The target was a sulfurtransferase of the TusA family, small proteins that relay sulfur between partners. Its binding site joined a proline-rich loop to a helical surface with both nonpolar and charged side chains.

Target sequence: MATPEELSQLTPEKKVDARGTPCPGPLLEVKRAITSLSIGGVMELLSADESTNKDVPRWAKKMGHEYLGVVEEAGYWRIFVKRGK

Starting binder, a 71-residue helical minibinder: SNNLSPEGRSPRAKVLIKEVMAKMRKLSREVRGIADPGAKGMSAKAAKALRKELEKQSLAELEDMIRMLNQ

Modelled complex:
């Protein structure tokens, strides 16, 4: 799992802002976005819902993707996922 | 629930919101590995907030959400 500094240096292929949506809305946005990435590509998700921090890693693992980590901001999180398949 | 504006309470919108809520609950249960239909994947607080947000969505937006949830 990458450090916040390492994550902040990434240039994601896609950035998805889901801060206006409660759980599980942010996860739906990951589901929508991940198929547009190249395999091995990284997306960044913004969420203001705490349960996203557990739901996205669980979903990513189940689907064969890789949860890279999270950067905590003031009032929201920046979650990074790498497409595995 | 029948005295609100037609745009916020149309019969079609109510049907779509109910469907989106059900599919969002299903997604949450699947992600959290909950097999029991009675066990919550989505908290009551999250469900209330989601319903409030869905009431703001257009028919087209609700239909798009259902399409994405069905994939």
């Amino acid at each position: 799992m990458a450090t916040p500094e390492e994550l902040s240096q990434l240039t994601p292929e896609k950035k998805v802002d889901a801060r206006g949506t409660p759980c599980p809305g942010p996860l739906l946005e990951v589901k929508r976005a991940i198929t547009s990435l190249s395999i091995g590509g990284v997306m960044e998700l913004l969420s203001a819902d705490e349960s996203t921090n557990k739901d996205v890693p669980r979903w990513a693992k189940k689907m064969g993707h890789e949860y890279l980590g999270v950067v905590e901001e003031a009032g929201y999180w920046r979650i990074f996922v790498k497409r595995g398949k | 629930s029948n005295n609100l504006s037609p745009e916020g309470r149309s019969p079609r919108a109510k049907v779509l919101i109910k469907e989106v809520m059900a599919k969002m609950r299903k997604l949450s249960r699947e992600v959290r590995g909950i097999a029991d239909p009675g066990a919550k994947g989505m908290s009551a607080k999250a469900a209330k907030a989601l319903r409030k947000e869905l009431e703001k969505q257009s028919l087209a937006e609700l239909e798009d959400m259902i399409r994405m949830l069905n994939q």

On the target, the loop ran through T21, P22, C23 and P24. One helical stretch supplied G25, L27, L28, K31 and R32, and another D55, R58, W59 and K62. All structures and binding effects described here were computed, with nothing measured at the bench. Each mutant was built on the template, meaning the best binder up to that point, and was compared with it.

The first mutant was V31M+A49M. In the binder's first helix, V31 lay against target L27, D55, R58 and W59, while A49 in the second helix touched target P22. Predicted affinity fell steeply, and the starting design remained the template. The mutant could not be placed reliably on the target. Methionine may have been too long for the space around the valine, but the two replacements were not separated.

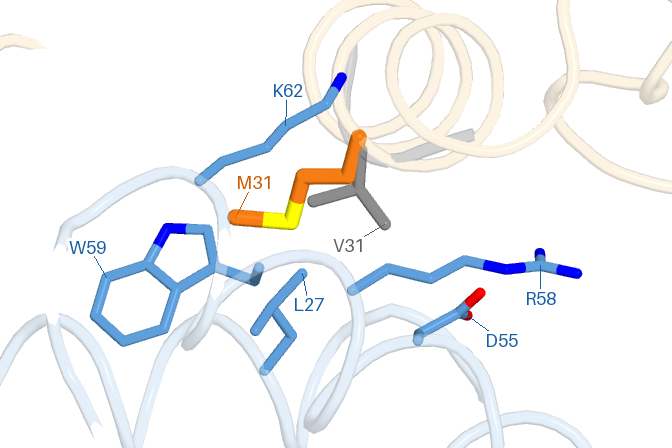
V31M laid onto the earlier design's pose, with the old side chain gray, the new one orange, and target L27, D55, R58, W59 and K62 blue. Throughout, dashed lines are the polar contacts of just the one model drawn; the text follows the consensus of the predictions, so the two can differ.

S28Y+M68Q changed a first-helix serine with no stable target contact and a third-helix methionine that rested on target R32. Predicted affinity fell, so neither replacement was kept. The modelled complex was too uncertain to show whether the bulky tyrosine or the polar glutamine was responsible.

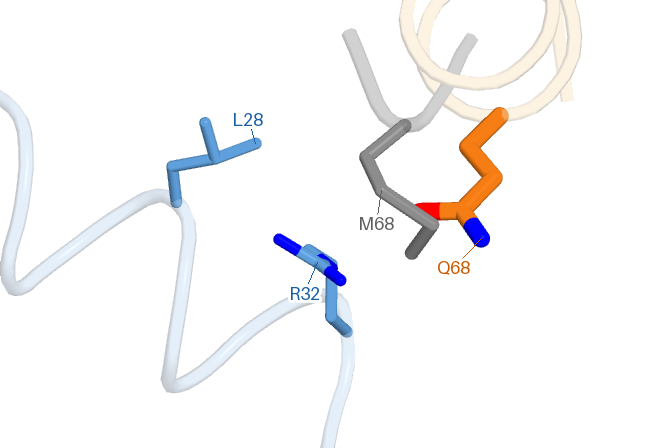
M68Q beside target L28 and R32.

S28M replaced the same unengaged serine, this time alone. Predicted affinity rose, and the mutant became the template. The methionine reached target P24 and L27, probably filling a nonpolar gap between loop and helix that serine was too short to span. Elsewhere, binder V31 gained a backbone hydrogen bond to target R58, and binder R32 no longer sat near that like charge, although binder D64 lost its salt bridge to target R32.

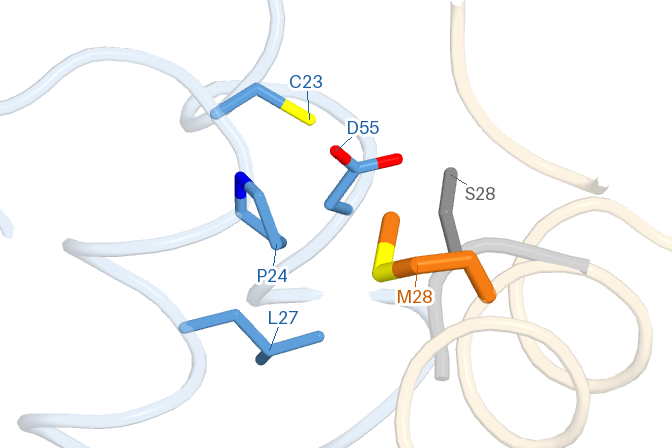
S28M with target C23, P24, L27 and D55.

V31S put a small polar residue in place of the valine, which now touched target D55 and W59 besides its backbone bond to target R58. The result was a large fall in predicted affinity, and valine stayed. No dependable pose emerged, but the likely cost was the loss of nonpolar contact with the tryptophan ring.

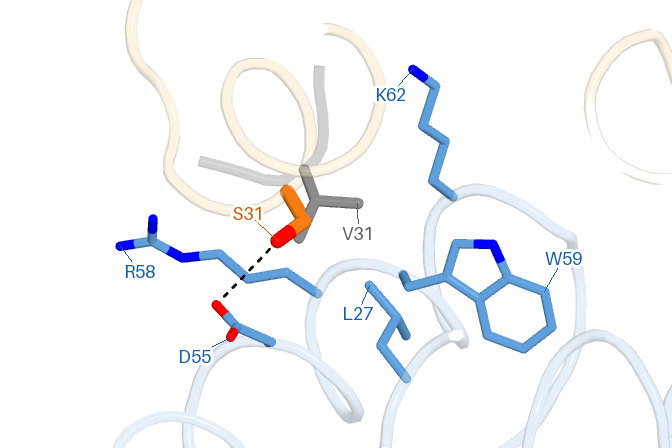
V31S among target L27, D55, R58, W59 and K62.

In M28L+L69E, the outgoing methionine had contacted target P24 and L27, and the third-helix leucine had contacted target K31. Predicted affinity held about level, leaving the template unchanged. The new leucine met target C23 and P24, suggesting that another nonpolar side chain could serve at position 28. The glutamate only grazed target K31, forming no salt bridge despite its opposite charge.

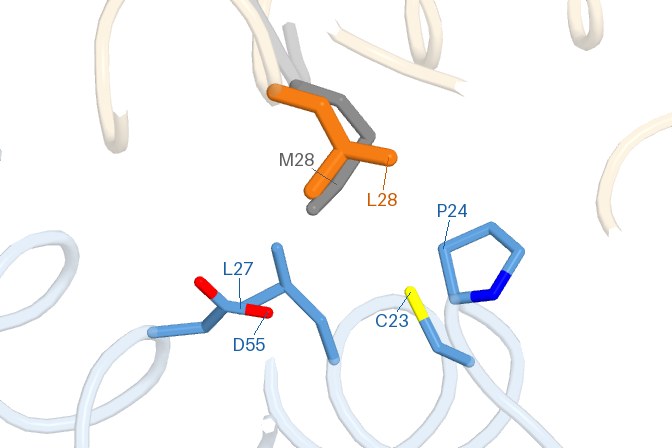
M28L with target C23, P24, L27 and D55.

L27Y+A49V enlarged binder L27, which leaned from the first helix onto the target's own L27, and binder A49, which sat on target P22. Predicted affinity fell sharply, and the pair was dropped. Crowding at either position was plausible, but there was no trustworthy structure in which to check.

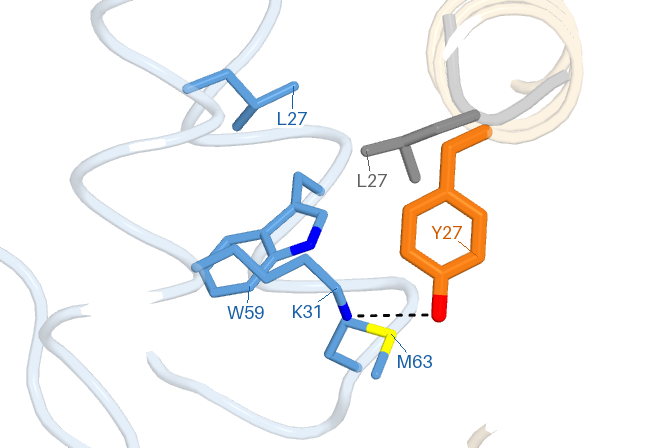
L27Y near target L27, K31, W59 and M63.

E53Y+M68T involved the second and third helices. Binder E53 had no consistent partner in this template, whereas binder M68 touched target K31 and R32 and made a backbone hydrogen bond to that lysine. This pair raised predicted affinity and was carried forward. The tyrosine lay against target T21 and P22, and the threonine against target L28, K31 and R32. Binder D64 also recovered its salt bridge to target R32, and binder Q71 its backbone hydrogen bond to target K31. Aromatic rings sit well on proline, and the shorter threonine may have let the third helix settle, so either could have contributed.

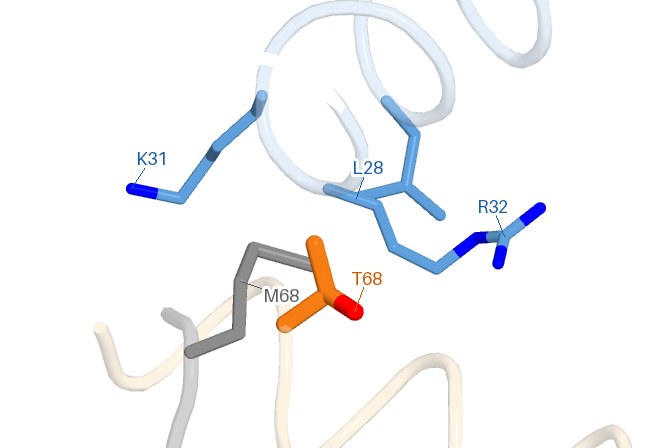
M68T beside target L28, K31 and R32.

L50F+Y53F altered neighbouring turns of the second helix, where the leucine touched target P24 and the tyrosine covered target T21 and P22. Predicted affinity rose, making this the new template. Binder F50 extended across target P24 and G25, while F53 kept the tyrosine's contacts without its hydroxyl. Binder M28 also reached target D55, and M42, in a binder loop, reached target P24. Fuller coverage of the target's proline and glycine surface was a reasonable explanation, though neither phenylalanine was tested alone.

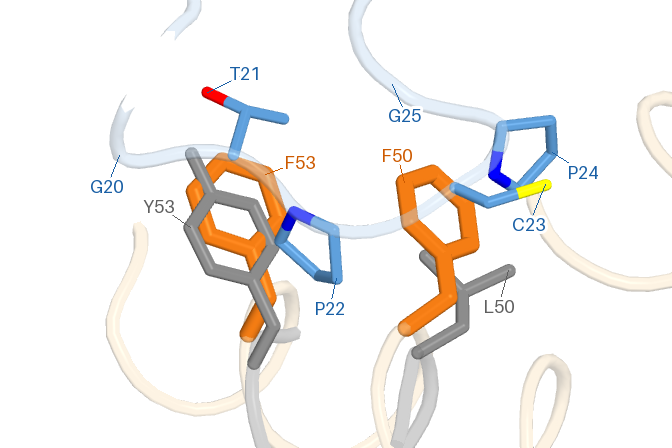
L50F+Y53F along target G20, T21, P22, C23, P24 and G25.

M24V+L27Y changed two first-helix residues, a methionine spanning target P24 and L28 and the leucine facing target L27. A fall in predicted affinity left the template as it was. The valine retained only target P24, and the tyrosine lay against target K31 and W59, hydrogen bonding to the latter. Meanwhile binder V31, F50 and M65 lost touch with target D55, G25 and L28, respectively. The new hydrogen bond apparently did not make up for the disturbed packing.

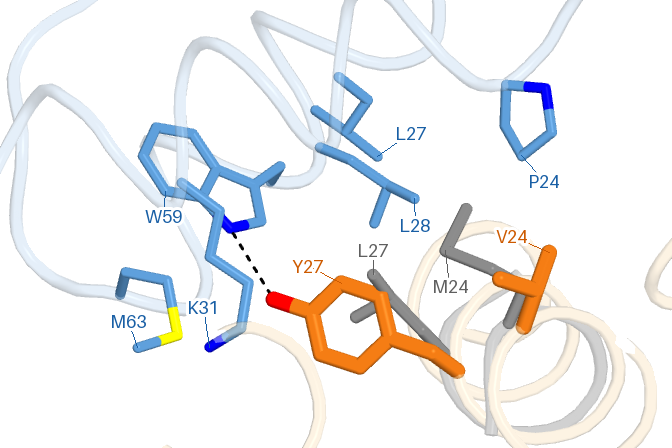
M24V+L27Y with target P24, L27, L28, K31, W59 and M63.

M24I+A46S exchanged that same methionine over target P24 and L28, along with a second-helix alanine that just brushed target C23. Predicted affinity was essentially unchanged, and the mutant was not adopted. The serine remained marginal, and the isoleucine touched only target P24. Since isoleucine gave up target L28 just as valine had, losing that contact probably did not by itself explain the preceding fall.

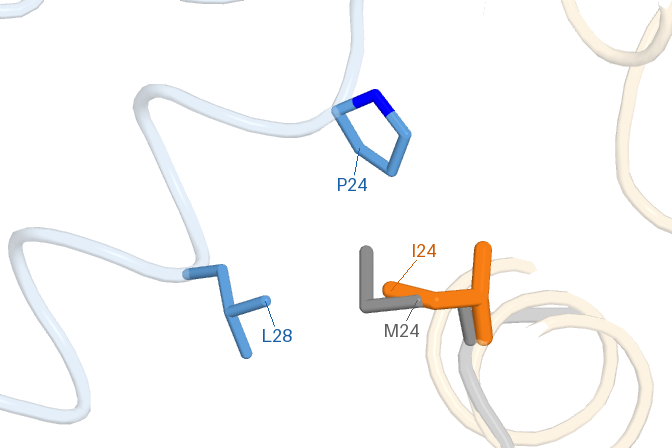
M24I beside target P24 and L28.

E30R+A49M reversed a first-helix charge at the fringe of target K62 and lengthened the alanine on target P22. Predicted affinity stayed about the same, and the template was retained. The arginine was as peripheral as the glutamate, and the methionine found nothing beyond target P22. This tolerance pointed toward V31M as the trouble in the first mutant, although the template had changed since then.

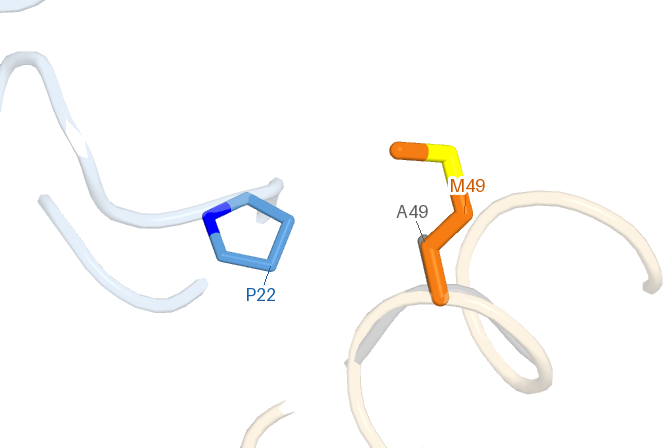
A49M next to target P22.

V31S+D64H replaced the valine on target D55 and W59 and the third-helix aspartate paired with target R32. Here predicted affinity fell, and both replacements were discarded. The serine still touched target W59 but not D55, and the histidine rested on target R32 without a salt bridge. Binder R32 also came close to the like charge of target R58. Given the earlier result for V31S alone, the serine was the likelier cause.

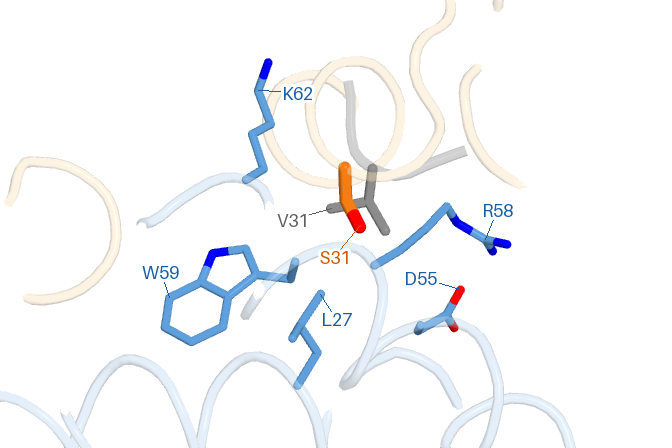
V31S with target L27, D55, R58, W59 and K62.

L69F introduced a ring near the binder's C terminus, where leucine contacted target L28. Predicted affinity fell, so leucine was kept. The phenylalanine touched both target L28 and K31, but binder T68 lost target L28 and binder Q71 lost its backbone hydrogen bond to target K31. The ring seemed to gain its contact at its neighbours' expense.

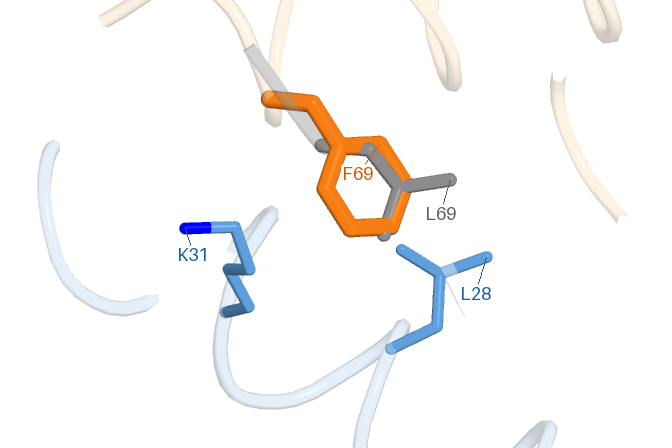
L69F beside target L28 and K31.

L27F+D64A swapped the leucine facing target L27 and the aspartate salt-bridged to target R32. There was no appreciable shift in predicted affinity, and the template stood. The phenylalanine kept target L27 and added K31 and W59, while the alanine made no lasting contact. Either broader packing offset the lost salt bridge, or neither mattered much.

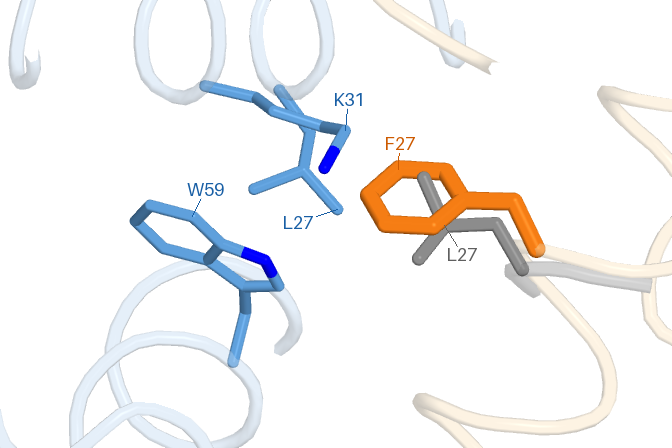
L27F among target L27, K31 and W59.

A49L enlarged only the alanine that sat on target P22. Predicted affinity remained level, and alanine was retained. Despite its size, leucine merely skimmed the proline, suggesting that position 49 lay at the rim of the interface, where extra bulk had little to fill.

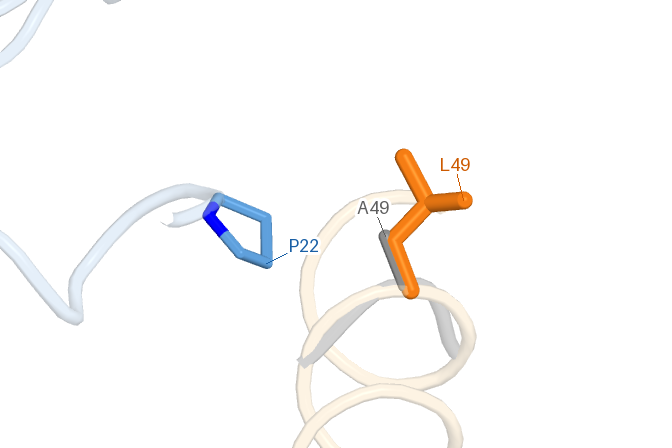
A49L next to target P22.

T68V substituted a methyl group for the hydroxyl of the threonine that contacted target L28, K31 and R32. It left predicted affinity much as before and was not taken up. Valine made the same contacts, while binder R67 drew near the like charge of target R32. The hydroxyl therefore appeared dispensable.

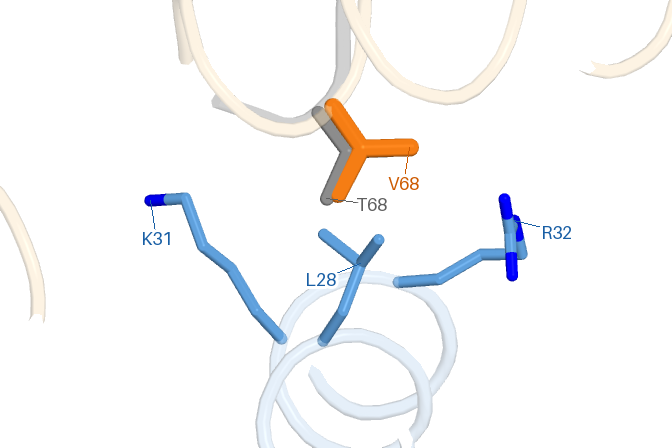
T68V beside target L28, K31 and R32.

The best design overall was S28M+L50F+E53F+M68T relative to the start. Its predicted affinity was far higher than that of the starting binder, and its interface was modelled with confidence.

Best sequence: SNNLSPEGRSPRAKVLIKEVMAKMRKLMREVRGIADPGAKGMSAKAAKAFRKFLEKQSLAELEDMIRTLNQ

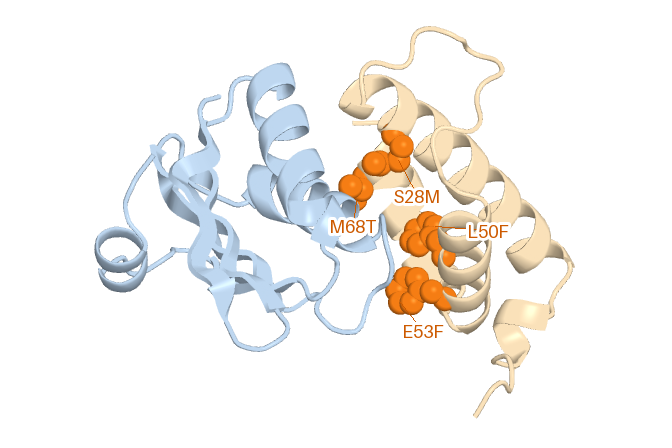
The whole final complex, with the target pale blue, the binder pale orange and side chains that differ from the start as orange spheres.

Against this target, the predictions favored nonpolar coverage of the proline-rich loop and the helical surface beside it. That meant methionine, or possibly leucine, at binder position 28 against target P24, and aromatic rings at binder positions 50 and 53 over target T21, P22, P24 and G25. They also favored valine at binder position 31 against target W59. In the third helix, a compact threonine or valine at 68 and leucine at 69 suited the surface around target L28. Binder D64 paired with target R32, though the worth of that salt bridge was never isolated.

Binder positions 30, 46 and 49 tolerated some replacements without predicted gain, and isoleucine at 24 and phenylalanine at 27 were each accepted as part of a pair. The predictions argued against serine at 31 and phenylalanine at 69 and, less directly because they came only in pairs, against methionine at 31 and tyrosine at 27. Added bulk appeared useful where it covered open nonpolar surface on the target without displacing neighbouring contacts.